Q: An arginine on a loop of the target, a putative restriction endonuclease domain-containing protein, faces acidic side chains on a two-helix minibinder.

Target: MRNAQTVAEPAPRRDGRRYEVMDGRLQVTGTQPPLHHTAVVALMVKLKHAAPPNLRVAVGSLDFRPTPPHTLRPDLLVCRTADAGLRHTTRLLVAVEVLSPSTRITDVVHKRAQYERFAVPSYWLLDPDRQELTVLELAEAHYVCTAVVQADEAHTVSQPFPLTLTPAELTG

Starting binder: MSFREGLPELGRALSIFLSAREYFVDVRDNSDDGDAADRAERRVDELEGAFDFLVDAFLDRFYGR

Predicted starting complex, target first:
Amino acid sequence: MRNAQTVAEPAPRRDGRRYEVMDGRLQVTGTQPPLHHTAVVALMVKLKHAAPPNLRVAVGSLDFRPTPPHTLRPDLLVCRTADAGLRHTTRLLVAVEVLSPSTRITDVVHKRAQYERFAVPSYWLLDPDRQELTVLELAEAHYVCTAVVQADEAHTVSQPFPLTLTPAELTG
Amino acid sequence: MSFREGLPELGRALSIFLSAREYFVDVRDNSDDGDAADRAERRVDELEGAFDFLVDAFLDRFYGR
Repeated sequence: MRNAQTVAEPAPRRDGRRYEVMDGRLQVTGTQPPLHHTAVVALMVKLKHAAPPNLRVAVGSLDFRPTPPHTLRPDLLVCRTADAGLRHTTRLLVAVEVLSPSTRITDVVHKRAQYERFAVPSYWLLDPDRQELTVLELAEAHYVCTAVVQADEAHTVSQPFPLTLTPAELTG
Repeated sequence: MSFREGLPELGRALSIFLSAREYFVDVRDNSDDGDAADRAERRVDELEGAFDFLVDAFLDRFYGR
């Protein structure tokens, strides 16, 4: 009852904040710091440069809607071009969250569980403050951490395509 | 301008794009006025195209596409 009236009121929605729906609950994320956005675009350009033409790299233009009523908005996603609808996709190859102090718990705990639940093959956590990239890959329905890449260390992922990443190059 | 100097500017463009997109998506999804929702949808398309153009220009400049 309170949810219908309070959640239905549109006041903070028109403030440019990110709104996600996970397990029927509304999650609101505030404005992210410049370091966060710089890391997102650094990874985006590296992925877009290397991506084969049948894959789409998206930042903010596609929602992930695996099944109603879930709407997740990873900082960056990779999907097959054929799976990308106009505004959303039901399938991802990779979800990426760029960590910030305000979103760390949500990204590490709640969104990890959601991406795992919906069988997203790979989930990356990029921490610009620590210059650290964590790579989780789905194995038998559960994420296994396959890499924690430090600062100047170069690491090659095989999913979604072969790509060498050095966290120091992705963070300012 | 170098690659590293350009990243913060592209990041600022992303921030503006995301805020504007969320605004117009909200208008699209929650407007009682069908014409307003249609205009908001077109505005989202224009914003996405403008950001894609900036990204492509960045890639062309620094990766030789």

How should I read the mutations?

A: Mutated residues are the binder's, and their contact partners are the target's. Binder positions 3 to 30 lie in its first helix, and 41 to 63 in its second. Each step is compared with the parent, the best design so far. All structures and binding effects are computed and still need experimental confirmation.

Q: L18 grazes H37 and G60, while D26 touches R13 and forms a salt bridge with R14. Is L18->Y with D26->T worth pursuing?

A: No, predicted binding is far worse. No reliable pose emerges. Tyrosine may crowd the site, and threonine cannot supply the salt bridge.

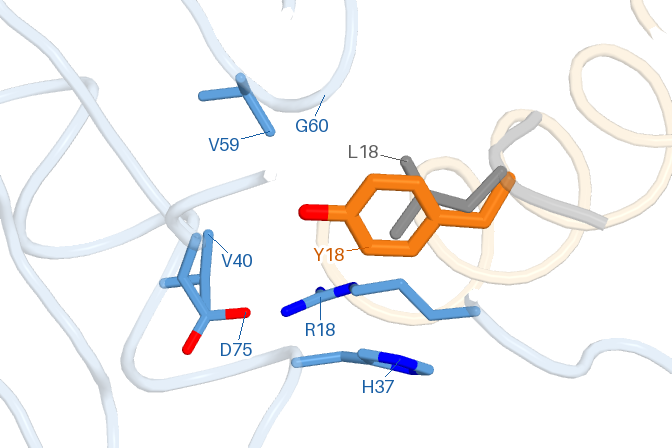
L18->Y near target H37 and G60, with the old side chain gray, the new one orange and target residues blue. In every panel, a dashed line is a polar contact in that particular model; the text goes by what most predictions agree on, which may be fewer bonds.

Q: F3 rests on V45, and V55 on M44 and K48. Should I expect F3->I with V55->D to leave binding intact?

A: Expect a change, much for the worse. The placement becomes uncertain, plausibly because aspartate brings charge into a nonpolar contact.

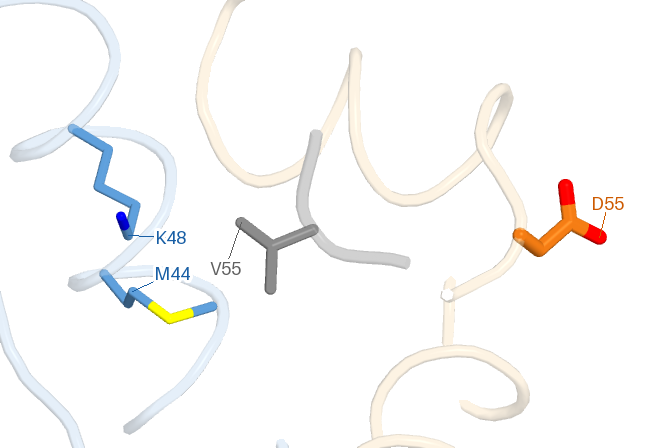
V55->D overlaid on the parent's pose, near target M44 and K48.

Q: S19 brushes G16, and R28 sits near the like-charged R87. Does S19->P with R28->K reduce affinity?

A: No, predicted affinity rises, and this becomes the parent. P19 settles against G16, perhaps fitting that loop more snugly, while K28 remains a positive charge near R87.

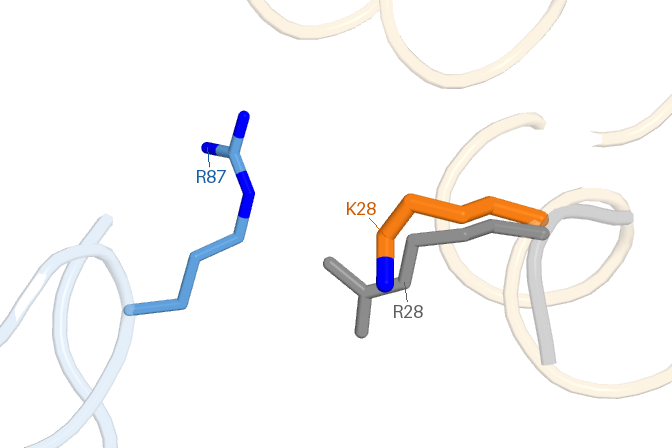
R28->K beside target R87.

Q: S15 touches H37, and V44 touches R87. Is S15->A with V44->A an improvement or a regression?

A: A large predicted regression. A15 keeps its contact, but A44 loses R87, and binder R21 no longer nestles against G60. The smaller residue at 44 may loosen the fit.

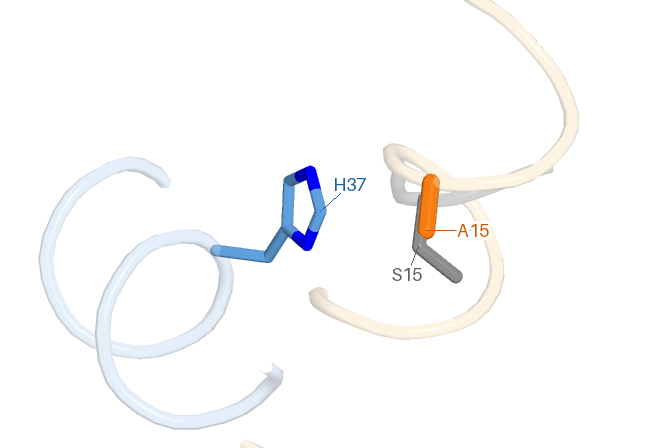
S15->A beside target H37.

Q: L10 lies against V41. D26 now touches P12 and hydrogen-bonds to the backbone of R13 and R14. Is L10->Q with D26->N worth pursuing?

A: No, modelled binding is far weaker. The binder finds no dependable position. Glutamine probably suits the greasy V41 poorly, and asparagine removes a negative charge beside arginines.

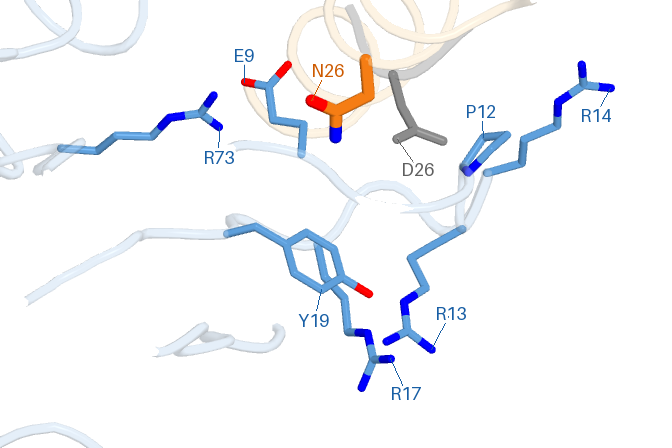
D26->N overlaid on the parent's pose, near target P12, R13 and R14.

Q: N30 touches P12, and E48 pairs with R87. Should N30->V with E48->D leave binding intact?

A: The prediction is a change for the worse. V30 still meets P12, but D48 loses the salt bridge, perhaps because aspartate is too short.

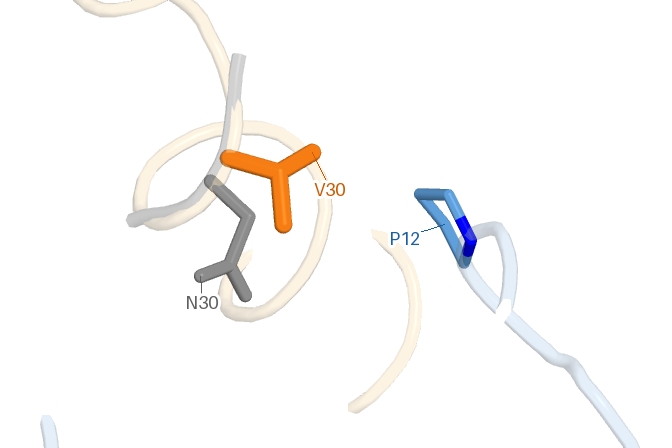
N30->V near target P12, with the parent overlaid on the new pose.

Q: E22 touches G16 and R17 and pairs with R73, K28 is near R87, and Y63 rests on H49. Do E22->S, K28->L and Y63->L reduce affinity?

A: No, computed affinity increases, and all three carry forward. S22 keeps G16, L63 keeps H49, and L28 lies against R87. Replacing repulsion with packing may help. Binder V44 and E48 both lose R87, so those contacts appear dispensable here.

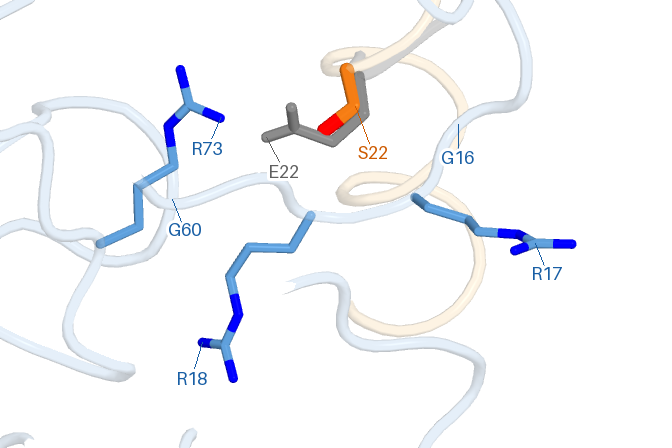
E22->S near target G16, R17 and R73.

Q: E41 forms a salt bridge with R87, and F58 covers V45. Is E41->A with F58->L an improvement or a regression?

A: A large regression in predicted binding. A41 loses the bridge and L58 hardly reaches V45. Either loss could outweigh a new bridge between binder D29 and target R65.

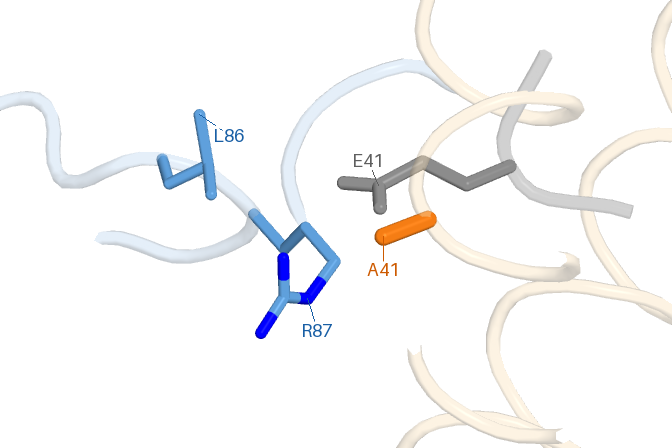
E41->A near target L86 and R87.

Q: V27 touches R14, and L63 touches H49. Is V27->A with L63->H worth pursuing?

A: No, it is predicted to bind worse. Both contacts persist, so they leave the decline unexplained.

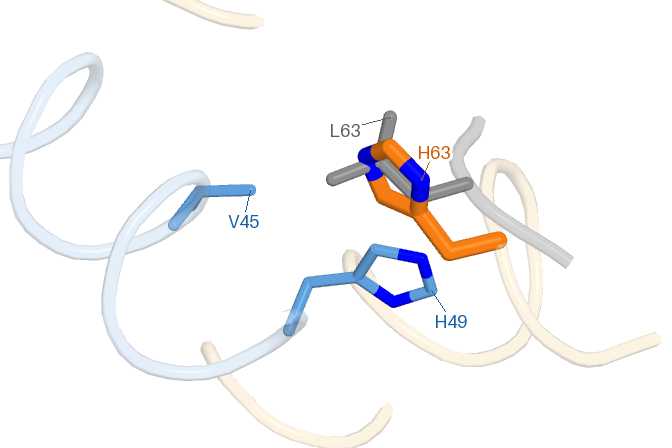
L63->H near target V45 and H49.

Q: L7 sits against V41 and A42, while S31, in the binder's loop, has no steady partner. Should L7->N with S31->E leave binding intact?

A: Expect it to worsen sharply. No convincing complex forms, likely because polar asparagine is a poor match for that hydrophobic patch.

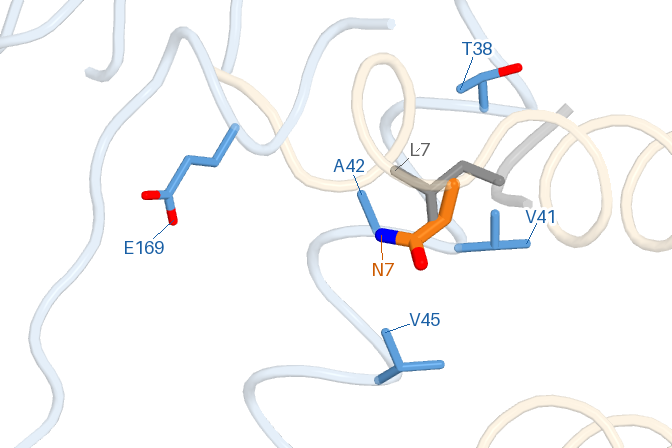
L7->N overlaid on the parent's pose, near target V41 and A42.

Q: F17 skims V59, and E41 pairs with R87. Does F17->Y with E41->D reduce affinity?

A: No, predicted affinity holds about steady, and the parent stays. Y17 skims V59 and S61, and D41 preserves the bridge, suggesting either acid can serve.

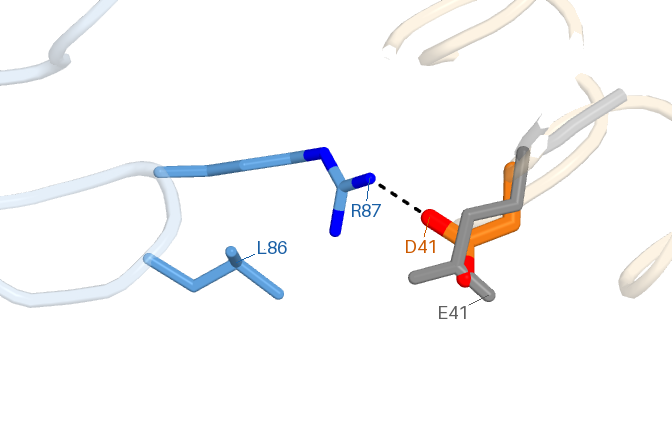
E41->D near target L86 and R87.

Q: R4 grazes A168 and E169, P19 rests on G16, and the binder's loop residue R65 brushes H49. Are R4->I, P19->Q and R65->Y an improvement or a regression?

A: A large computed regression. I4 gains contact with E169 and G172, but Q19 hardly meets G16 and Y65 has no steady partner. Binder V27 also loses R14, and E41 its bridge, so a looser hold on the target's loops may be responsible.

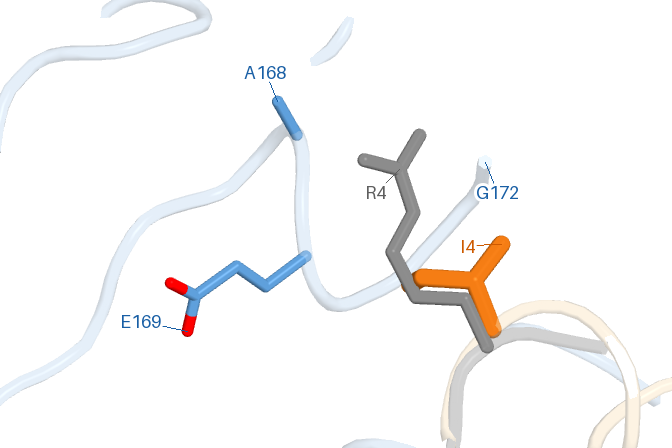
R4->I near target A168, E169 and G172.

Q: Y23 lies along R14, and V55 against M44 and K48. Is Y23->R with V55->G worth pursuing?

A: No, predicted binding is far poorer. The pose is unresolved. Arginine could repel R14, while glycine removes a packing side chain and may weaken the helix.

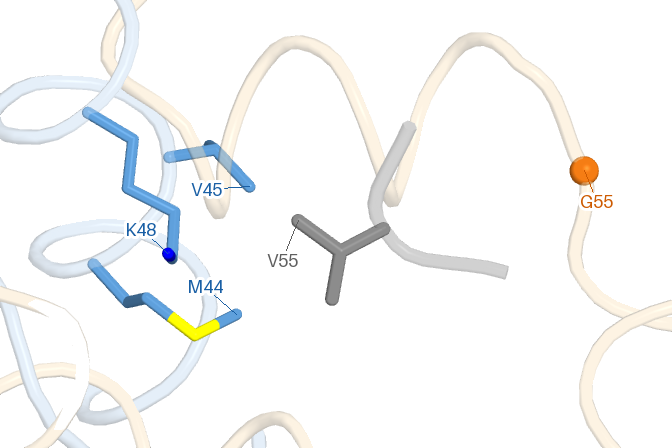
V55->G overlaid on the parent's pose, near target M44 and K48.

Q: F17 skims V59, R21 hydrogen-bonds to the backbone of G60 and S61, and L28 touches R87. Should F17->Y, R21->G and L28->Y leave binding intact?

A: Expect a steep decline. No trustworthy arrangement appears. Y17 is tolerated in an earlier step, so suspicion falls on losing R21's hydrogen bonds or adding bulk at 28.

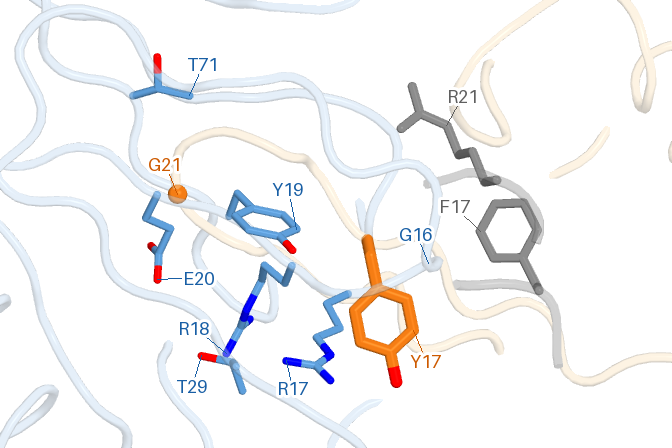
R21->G and F17->Y overlaid on the parent's pose, near target G16, R17 and R18.

Q: S15 touches H37, S22 touches G16, and L63 touches H49. Do S15->A, S22->E and L63->F reduce affinity?

A: No, modelled affinity is about level, so the parent stays. All three contacts persist, and E22 regains its bridge to R73 with no net benefit. Tolerance of A15 here points toward V44->A in the earlier drop.

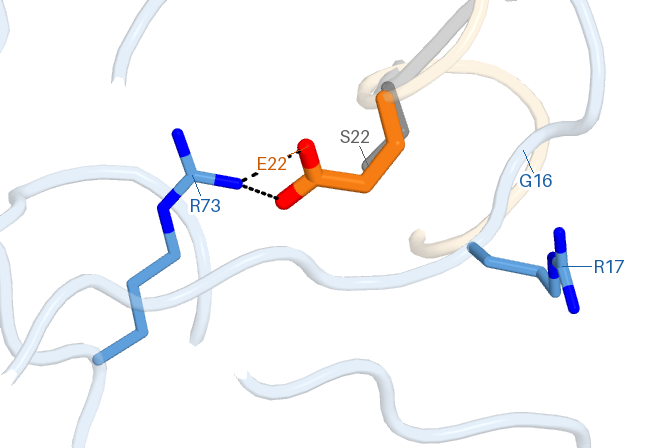
S22->E near target G16, R17 and R73.

Q: P8 just reaches T38, and S15 touches H37. Is P8->I with S15->A an improvement or a regression?

A: A predicted improvement, and the new parent. Both contacts stay similar, and binder F3 even loses V45 and K46, so contacts do not explain the gain. Replacing proline and serine may steady the first helix.

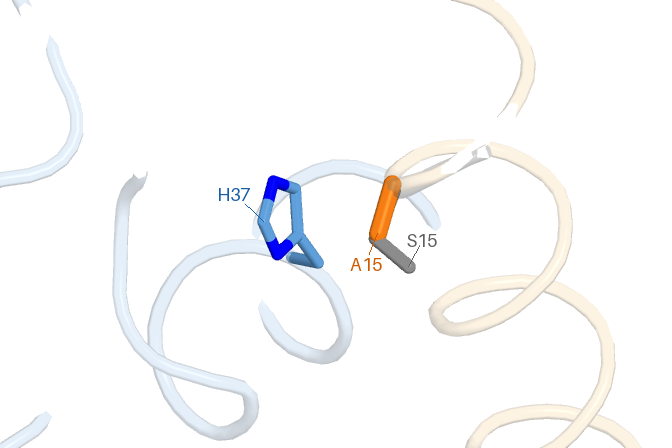
S15->A against target H37.

Q: I8 grazes T38, and P19 rests on G16. Is I8->N with P19->N worth pursuing?

A: No, computed binding is worse. N8 hydrogen-bonds to T38 and N19 to the backbone of D15, but the pose shifts. Binder L14 loses H37, and R21 its bond to S61, so the new bonds may come at the expense of better contacts.

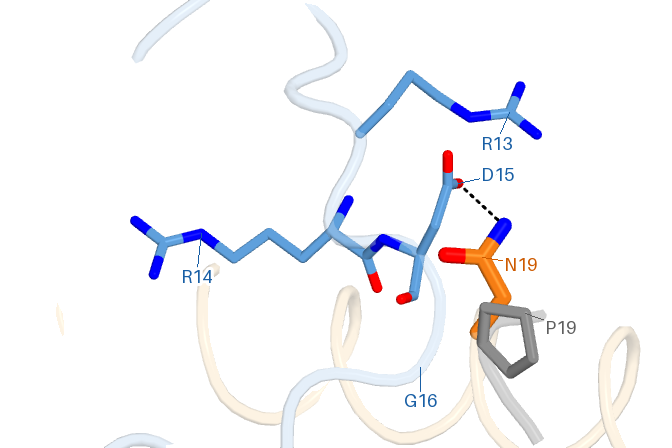
P19->N near target D15 and G16.

Q: L18 brushes G60, and L28 lies against R87. Should L18->N with L28->F leave binding intact?

A: Expect it to weaken. N18 only skims V59 and G60, F28 loses R87, and binder L14 and S22 lose H37 and the G16 loop respectively. The aromatic ring may fit less well than leucine, though the mutations are not separated.

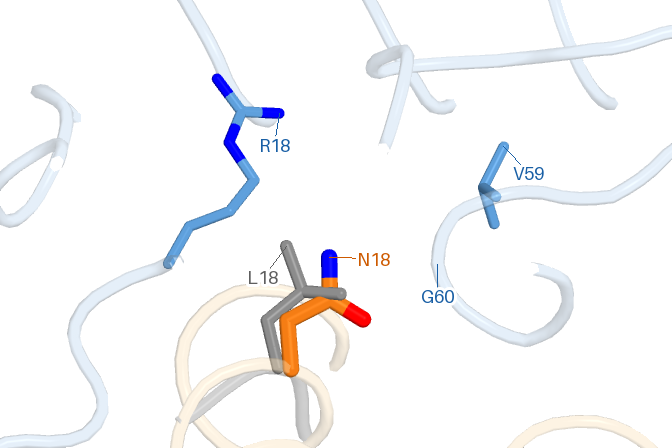
L18->N near target V59 and G60.

Q: L14 nestles among H37, V40, V41 and V59, and R21 bonds to the backbone of G60 and S61. Does L14->G with R21->K reduce affinity?

A: Yes, predicted affinity falls sharply. No credible pose remains. Glycine would leave that hydrophobic site empty, and lysine may not reproduce arginine's hydrogen bonding.

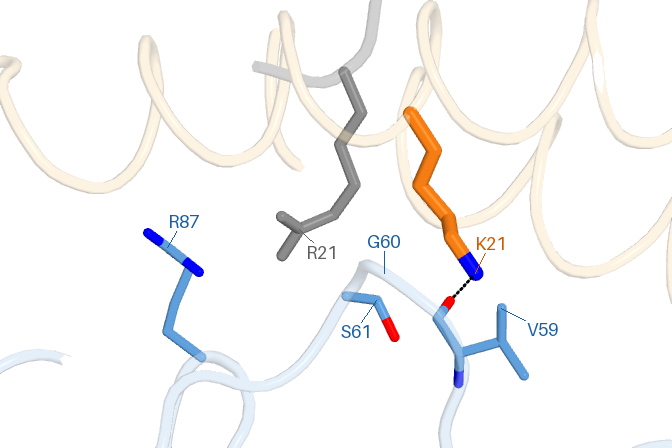
R21->K near target G60 and S61.

Q: Which design comes out best?

A: The one carrying P8->I, S15->A, S19->P, E22->S, R28->L and Y63->L. It has a confidently modelled interface and is predicted to bind far better than the start.

Final binder: MSFREGLIELGRALAIFLPARSYFVDVLDNSDDGDAADRAERRVDELEGAFDFLVDAFLDRFLGR

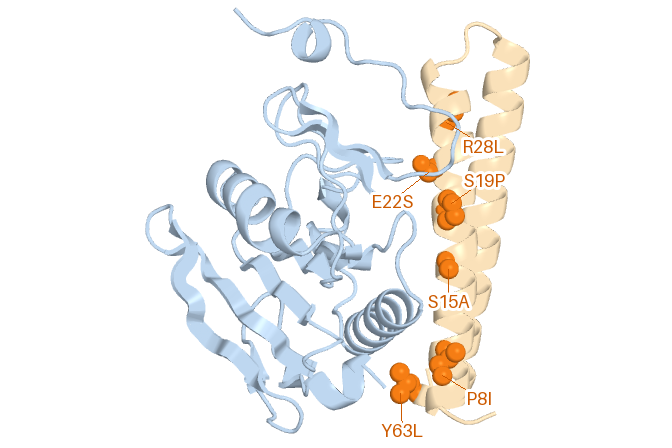
The final complex, with the target pale blue, the binder pale orange and side chains changed from the start as orange spheres.

Q: What does this target want from a binder?

A: The predictions favor a hydrophobic face against the target helix bearing V41, M44 and V45, supplied by binder L7, L10, L14, F51, V55, F58 and L59. They also favor a hold on the target's loops: binder R21 bonding to the G60 and S61 backbone, P19 against G16, and Y23, D26 and V27 around R14. Target R87 appears to prefer an acid at binder position 41 and leucine at 28.

Since the mutations come in groups, individual roles remain inferences. The predictions argue against polar residues or glycine in the hydrophobic face, positive charges facing the target's arginines, and new hydrogen bonds that displace existing packing.